Side-chain replacements in an antibody Fv against a Paenibacillus post-transcriptional regulator

The target was a post-transcriptional regulator from Paenibacillus, possibly a single domain of it. Its site was largely helical, mixing hydrophobic and charged side chains, and extended into the loop at its C terminus. Every structure and every effect on binding described here was computed, and none was measured.

Target sequence: MAFLPMYQRLAELWTVMQRRQLTDNEKTEMDQCLKLNAKLCWDMAYLENISLMASITADVEWQHEICQEIESLQLGQDKKPGR

Starting Fv: VH: EVQLVESGGGLVKPGGSLKLSCAASGFTFSNYYMSWVRQSPEKRLEWVAEVSQDGSDTYYPDTLTGRFTISRDNAKNTLYLEMTSLRSEDTAMYYCASSNYLRYYWGQGTLVTVSA VL: DIVMTQSPSSLAVSVGEKVTMSCRSSQSIASRSGALQYLAWFQQKPGQSPKMLIYWADLRASGVPDRFTGSGSGTDFTLTISSVQAEDLAVYYCKQFYYLDTFGGGTKLEIK

Modelled complex:
Amino acid sequence: MAFLPMYQRLAELWTVMQRRQLTDNEKTEMDQCLKLNAKLCWDMAYLENISLMASITADVEWQHEICQEIESLQLGQDKKPGR
Amino acid sequence: EVQLVESGGGLVKPGGSLKLSCAASGFTFSNYYMSWVRQSPEKRLEWVAEVSQDGSDTYYPDTLTGRFTISRDNAKNTLYLEMTSLRSEDTAMYYCASSNYLRYYWGQGTLVTVSA
Amino acid sequence: DIVMTQSPSSLAVSVGEKVTMSCRSSQSIASRSGALQYLAWFQQKPGQSPKMLIYWADLRASGVPDRFTGSGSGTDFTLTISSVQAEDLAVYYCKQFYYLDTFGGGTKLEIK
Repeated sequence: MAFLPMYQRLAELWTVMQRRQLTDNEKTEMDQCLKLNAKLCWDMAYLENISLMASITADVEWQHEICQEIESLQLGQDKKPGR
Repeated sequence: EVQLVESGGGLVKPGGSLKLSCAASGFTFSNYYMSWVRQSPEKRLEWVAEVSQDGSDTYYPDTLTGRFTISRDNAKNTLYLEMTSLRSEDTAMYYCASSNYLRYYWGQGTLVTVSA
Repeated sequence: DIVMTQSPSSLAVSVGEKVTMSCRSSQSIASRSGALQYLAWFQQKPGQSPKMLIYWADLRASGVPDRFTGSGSGTDFTLTISSVQAEDLAVYYCKQFYYLDTFGGGTKLEIK
């Protein structure tokens, strides 16, 4: 699960903040992890919406593609589309 | 500190074979995709192979003839590239690379020269 | 293959000037929502290995100065250096990682 380590890193950085200020590099890493998480959350919300729309069509290939994309995000994988 | 150290490059005649190695340290090797990227004398970068974290999936560009085989040994923190039927156009600096969701690291490269 | 086209191939600027360089893909390299843009930017200084500047089109890597900004979506991407410094002398490459990674041809930045 490629994105699980990102969540673990966020927890680690938050824990460090309890004892000291983050370095500039640590602040940048935390910010970038949060931005990437935001992208993943918006992508999941979009996929959930179009999954509902696809369920009422006869386009089985499209339904399958959406399901694969959703499953990949739910498992926290960084697997690229088409791989 | 992350280190990727390539080895196994050298001079080889056309049609020959080489096996490159990349020793990794400073990160949890099994959490990263590993890749080989080569740079031609003209400074063009070309991705040549990638392997998933547990080694179960491998990827190659459509333009290669299946002459390259990527593999990894997570117990030894080592990445490999086996090259066969080498051609003059395979002459390049070969870099080991590792990546995850936000990080991308490069080694120093090992030079492969294919010349008669 | 997804062809990545960078422009210009080279440019020369003075310290302090703003630089913009382009990377265009032959097909979309975005997720369906557009939230994920599968583009990275790399900097290669003379005699060195490349290093990543920007991941996911606009996420600056750790230790990269904030004068470097990535932007764009779909097929059109831009790297901007807001105020060029002498140490920015390098070749800049884009790479798509949507499907079977491919690099652009590079943009060589020279300092007058």

Binder residues are labelled HC (heavy chain) or LC (light chain) and numbered sequentially along each chain. At the start, CDR-H3 lay against target F3, P5, M6 and L36, CDR-L2 covered target Q32 to K39, and CDR-L1 reached target D43, Y46 and E69. Each mutant was built on the best design so far, the parent, and compared with it.

LC S33G gave a better predicted binder and became the parent. This CDR-L1 serine had hydrogen-bonded to target D43 and rested against Y46, whereas glycine only grazed them. However, the LC A35 backbone gained a hydrogen bond to target D43, and HC Y33 gained one to the target D78 backbone. Glycine's flexibility may have let the loop present its main chain to the carboxylate.

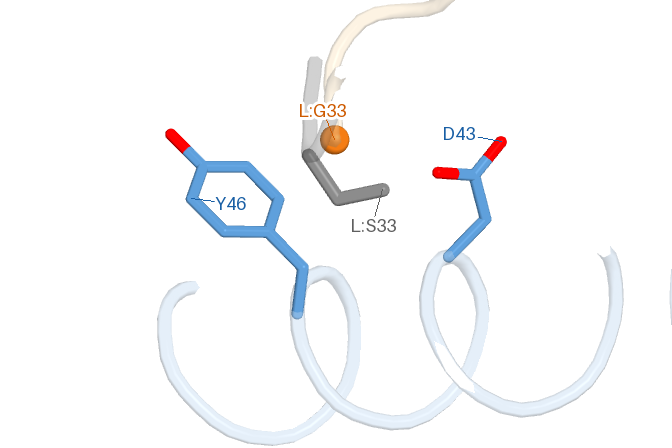
LC S33G beside target D43 and Y46, with the old side chain gray, the new one orange and target residues blue. Dashes in these pictures mark polar contacts in a single prediction; the description keeps to bonds found in a majority of the models.

HC N100D, in CDR-H3, left the prediction essentially unchanged. The asparagine had no consistent contact, and the aspartate touched target P5, which offers a charge no partner. Several contacts with the target's C-terminal loop dropped away, and the parent was kept.

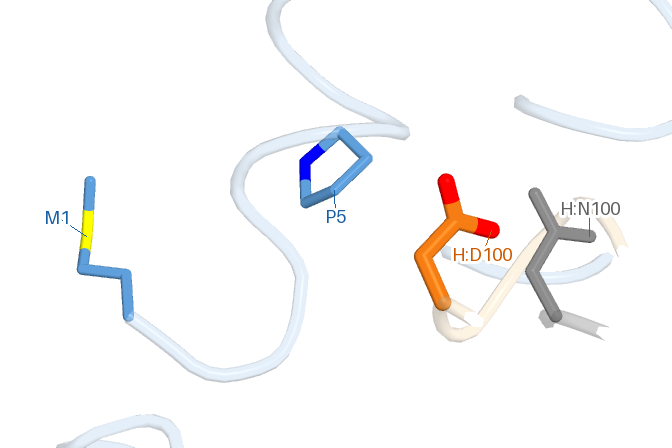
HC N100D near target M1 and P5.

Combining HC N100D with LC R60L also came out level in the prediction and was not adopted. This time the aspartate made no lasting contact. In CDR-L2, leucine kept the arginine's hydrogen bond to target Q32, understandably, since it came from the backbone.

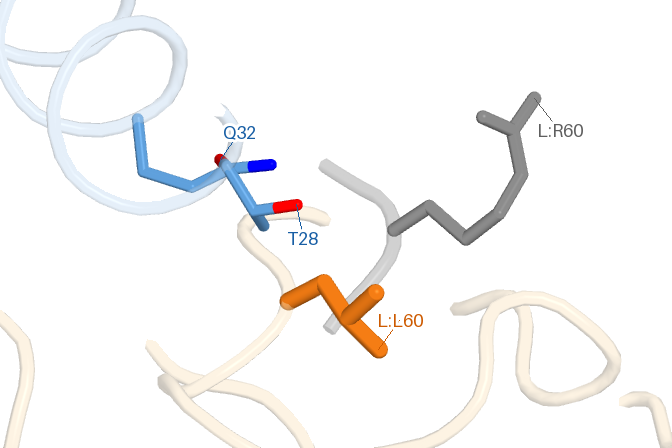
LC R60L near target T28 and Q32.

With HC Y59R, predicted binding was about the same, and the parent stayed. The CDR-H2 tyrosine had leaned on target R83, while arginine merely brushed K80 and P81. A cation is an unlikely partner for this basic stretch, but the tyrosine contact seemed to be worth little.

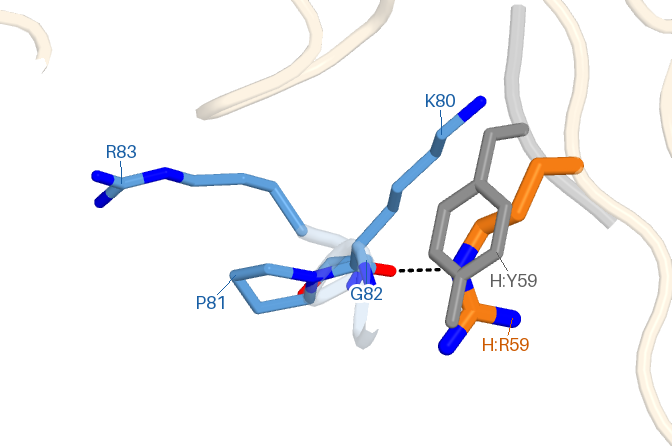
HC Y59R with target K80, P81, G82 and R83.

HC R103P with LC R60S made a far poorer predicted binder. The complex could not be placed reliably, so there were no new contacts to read. Proline removed the CDR-H3 salt bridge to target E29 and may have distorted that loop, though the serine's share was unknown.

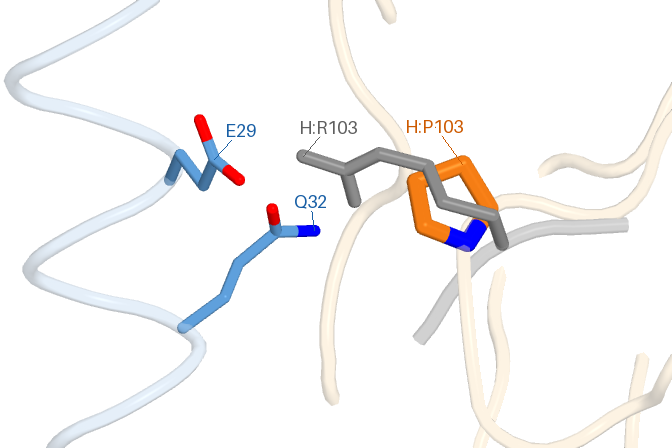
HC R103P near target E29 and Q32, with the mutant laid onto the parent's pose.

HC Y33L with LC L36F was expected to leave affinity much as it was, and neither was kept. Leucine in CDR-H1 lost the tyrosine's hydrogen bond to the target D78 backbone. In CDR-L1, phenylalanine retained the old contacts with target K39 and L40 and reached D43 and L73 too. This partly hydrophobic spot seemed to accept a ring, although a gain and a loss could have cancelled.

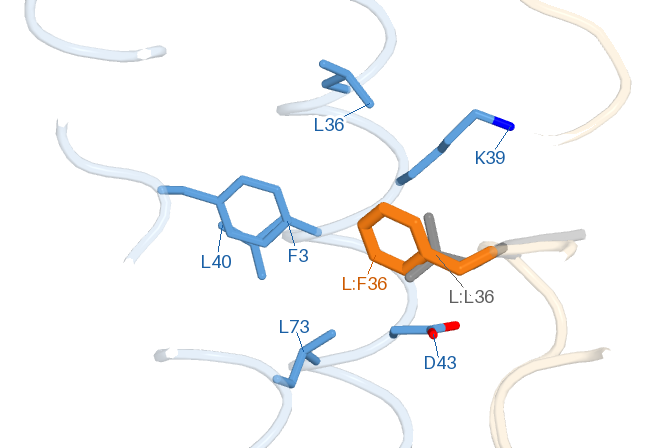
LC L36F among target F3, L36, K39, L40, D43 and L73.

The mutant carrying LC G33K and LC L36D came out far behind in the prediction, with no dependable binding mode. Aspartate put a charge where leucine had met target L40, close to the acidic D43, while lysine took away the glycine's freedom. Either could have unsettled CDR-L1.

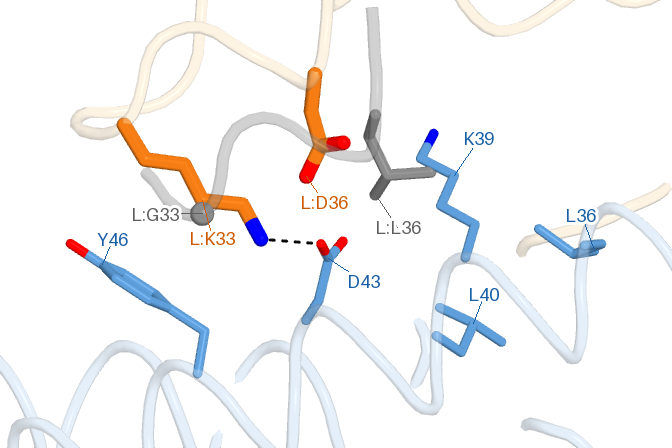
LC G33K and LC L36D with target L36, K39, L40, D43 and Y46.

HC R103H with LC A61N neither enhanced nor reduced predicted affinity appreciably, so the parent stood. Histidine only skimmed target E29, and the CDR-L2 asparagine lost the alanine's faint touch on Q32. The arginine's salt bridge therefore looked dispensable, at least in this pairing.

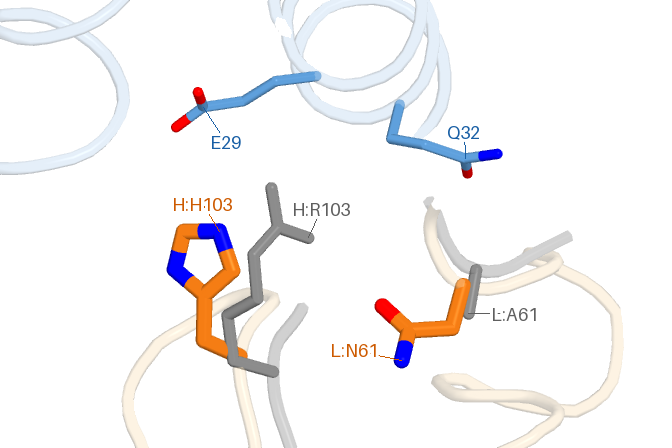
HC R103H and LC A61N near target E29 and Q32.

HC R103Q with LC L59W was expected to reduce affinity sharply. Glutamine made no persistent contact. The CDR-L2 leucine had sat on target K35, L36 and K39, and tryptophan traded K39 for Q32. Since the E29 salt bridge had just been lost without evident cost, a poorly fitting indole was the likelier cause, though it was not tested alone.

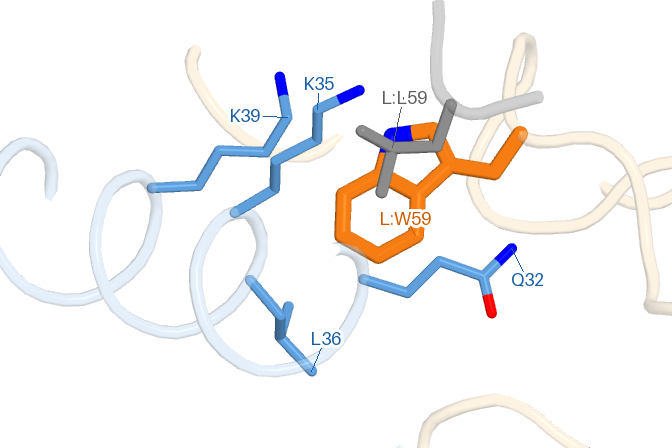
LC L59W against target Q32, K35, L36 and K39.

HC L102M with LC L36W fell well behind in the prediction, and its orientation on the target was uncertain. Both leucines had made nonpolar contacts, HC L102 with target Q32, C33 and L36, and LC L36 with target K39 and L40. Tryptophan may have been too big where phenylalanine fitted, or the flexible methionine may have filled its place less well.

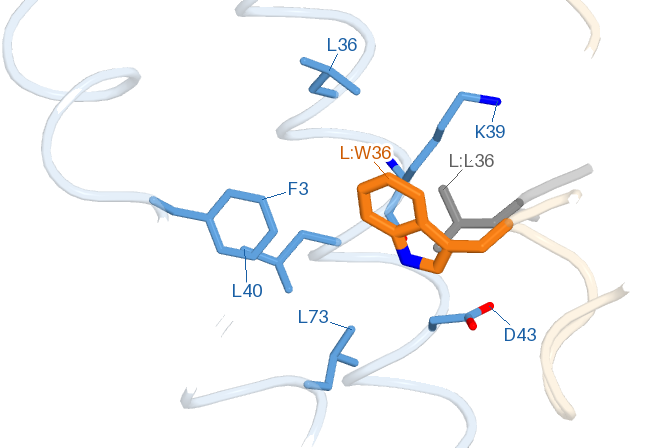
LC L36W among target F3, L36, K39, L40, D43 and L73.

LC G33N with LC A35N was a poorer predicted binder. Both asparagines hydrogen-bonded to target D43, and LC N33 also bonded to the W42 backbone and lay against Y46. Meanwhile, contacts with target D78 and P81 were lost. The added bonds may not have repaid the cost of stripping water from the amides and constraining the loop.

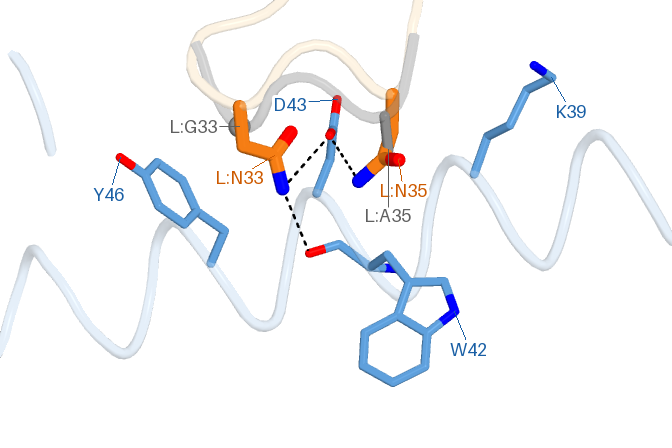
LC G33N and LC A35N with target K39, W42, D43 and Y46.

LC G34R with LC S62L produced a much poorer predicted binder that found no well-defined position. The CDR-L1 glycine had lain just within reach of target D43, and the CDR-L2 serine near N25, T28 and Q32. Arginine may have disrupted the turn, or leucine may have suited that polar edge badly.

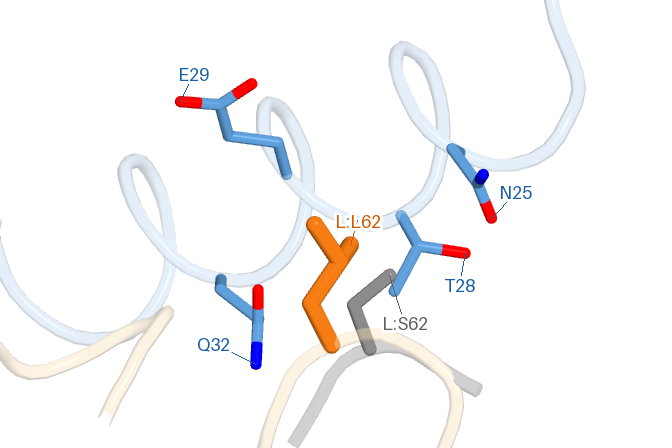
LC S62L near target N25, T28, E29 and Q32, with the mutant laid onto the parent's pose.

HC S99F with LC R60L came out ahead in the prediction and became the new parent. LC L60 kept the backbone bond to target Q32 and now also nestled against it. The CDR-H3 phenylalanine, like the serine, had no consistent target contact, but its neighbours shifted: HC Y101 reached target A2, and HC L102 exchanged C33 for P5. LC S62 also gained a hydrogen bond to target E29. LC R60L had brought no gain alongside HC N100D, so the ring may have helped by reshaping CDR-H3, but neither replacement was isolated.

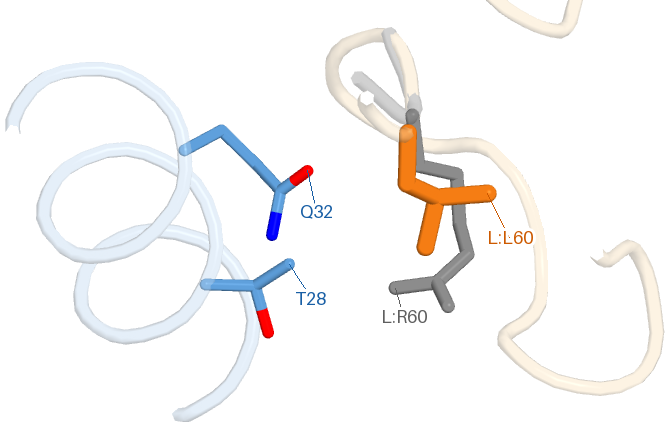
LC R60L near target T28 and Q32, with the old binder laid onto the new pose.

For LC L100F with LC D101Y, a large reduction in affinity was predicted. These CDR-L3 positions had not engaged the target. Now phenylalanine grazed target K79, P81 and G82, tyrosine lay on K79, and LC L60 no longer nestled against target Q32. Those changes hardly explained so large a drop.

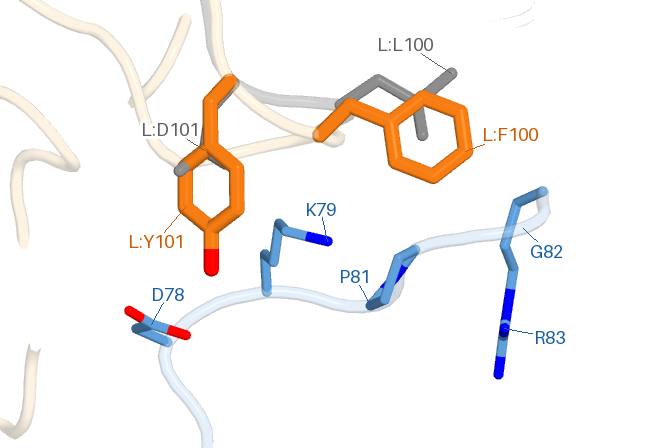
LC L100F and LC D101Y with target D78, K79, P81, G82 and R83.

HC E50I alone gave a far poorer predicted binder, with no trustworthy placement. The CDR-H2 glutamate had no stable target contact in the parent, so contacts did not account for this. It may have attracted the target's basic C terminus or supported the surrounding antibody loops.

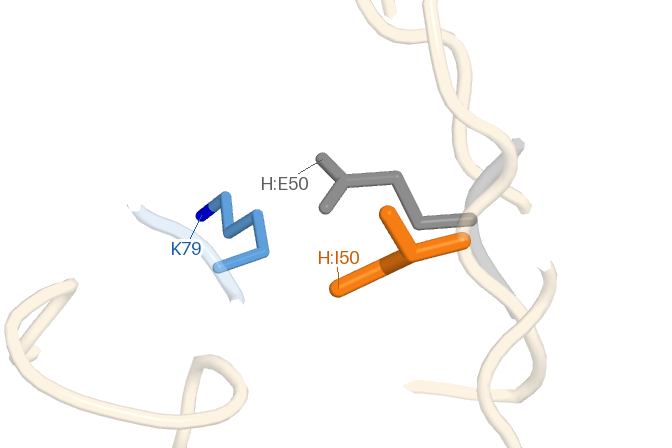
HC E50I and target K79, with the mutant laid onto the parent's pose.

HC Y59E with LC L36R was expected to reduce affinity greatly, and the complex was left unresolved. In this parent the tyrosine touched target K80, and the leucine touched K39 and D43. Arginine would have brought a positive charge beside target K39 and near the hydrophobic L40, a plausible mismatch, although the glutamate could also have contributed.

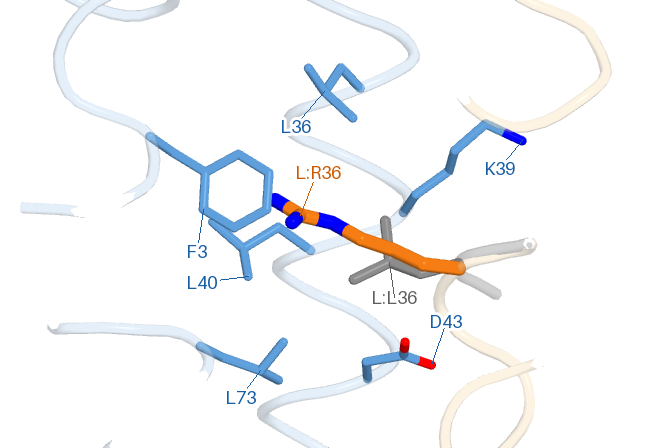
LC L36R among target F3, L36, K39, L40, D43 and L73, with the mutant laid onto the parent's pose.

LC S31T with LC A35R was expected to enhance affinity, and this mutant took over as the parent. Threonine preserved the serine's hydrogen bond to target D43 and added close contact with D43 and L73, as suits its extra methyl group. Where alanine had rested only on target K39, arginine stretched across K39, W42 and D43, with backbone bonds to K39 and D43. LC L36 also picked up target L40 and L73. CDR-L1 seemed to sit more snugly, with the credit undivided between the two replacements.

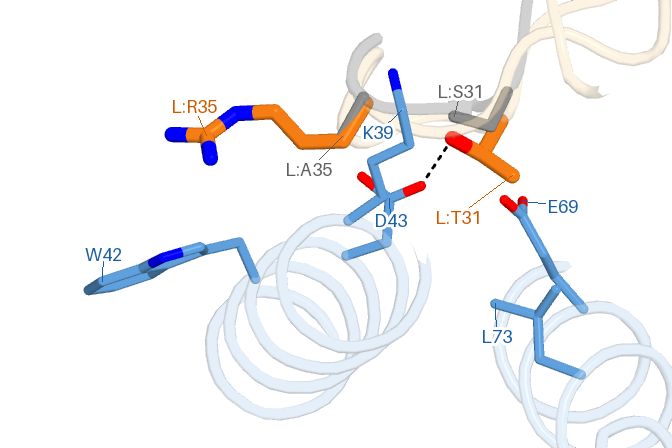
LC S31T and LC A35R with target K39, W42, D43, E69 and L73.

The reversions HC F99S and LC T31S together came out far behind in the prediction and were discarded. HC F99 had by now formed a backbone bond to target Q77, which serine lacked, and HC L102 slipped from target P5 back to C33. LC S31 still bonded to target D43 but lost L73, and LC R35 lost its backbone bond to K39. At least one of the ring and the methyl group thus appeared important.

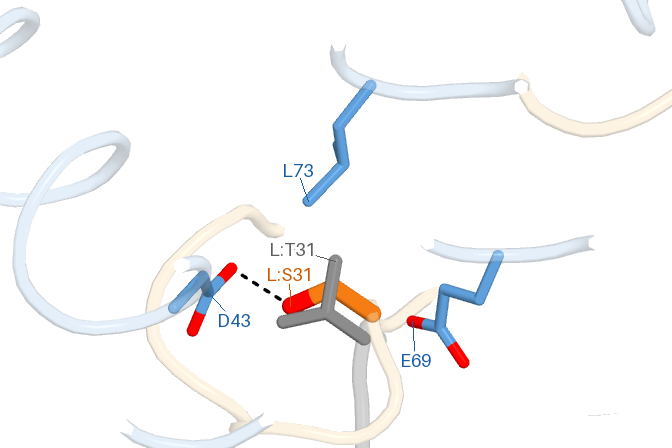
LC T31S with target D43, E69 and L73.

The best design carried HC S99F, LC S31T, LC S33G, LC A35R and LC R60L. It was a far better predicted binder than the starting Fv, with a confidently modelled interface in which HC E50 formed a salt bridge to target R83.

Final Fv: VH: EVQLVESGGGLVKPGGSLKLSCAASGFTFSNYYMSWVRQSPEKRLEWVAEVSQDGSDTYYPDTLTGRFTISRDNAKNTLYLEMTSLRSEDTAMYYCASFNYLRYYWGQGTLVTVSA VL: DIVMTQSPSSLAVSVGEKVTMSCRSSQSIATRGGRLQYLAWFQQKPGQSPKMLIYWADLLASGVPDRFTGSGSGTDFTLTISSVQAEDLAVYYCKQFYYLDTFGGGTKLEIK

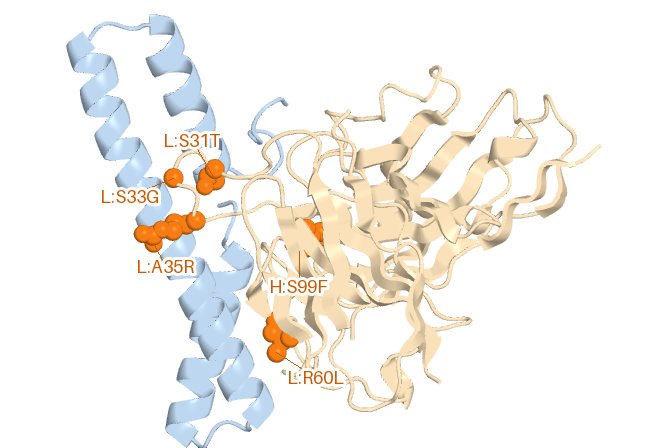
The final complex, with the target pale blue, the binder pale orange and side chains that differ from the start as orange spheres.

The predictions favored a CDR-L1 that wrapped target D43 in backbone hydrogen bonds. That meant threonine at LC 31, glycines at LC 33 and 34, arginine at LC 35 lying along target W42, and a medium-sized hydrophobic side chain at LC 36 for target L40 and L73. Salt bridges from LC R32 to target E65 and E69, and from LC D58 to target K39, were present at both start and finish but never tested.

Elsewhere they favored nonpolar cover for the target's N-terminal patch and its helix from Q32 to K39, supplied by HC Y101, HC L102, LC W56, LC L59 and LC L60, along with phenylalanine at HC 99 and glutamate at HC 50. HC 59, 100 and 103 each tolerated a replacement. The clearest thing to avoid was isoleucine at HC 50. On the weaker evidence of paired replacements, the predictions also disfavored charge at LC 36, tryptophan at LC 36 or 59, proline at HC 103, aromatics at LC 100 and 101, and larger side chains in place of the CDR-L1 glycines.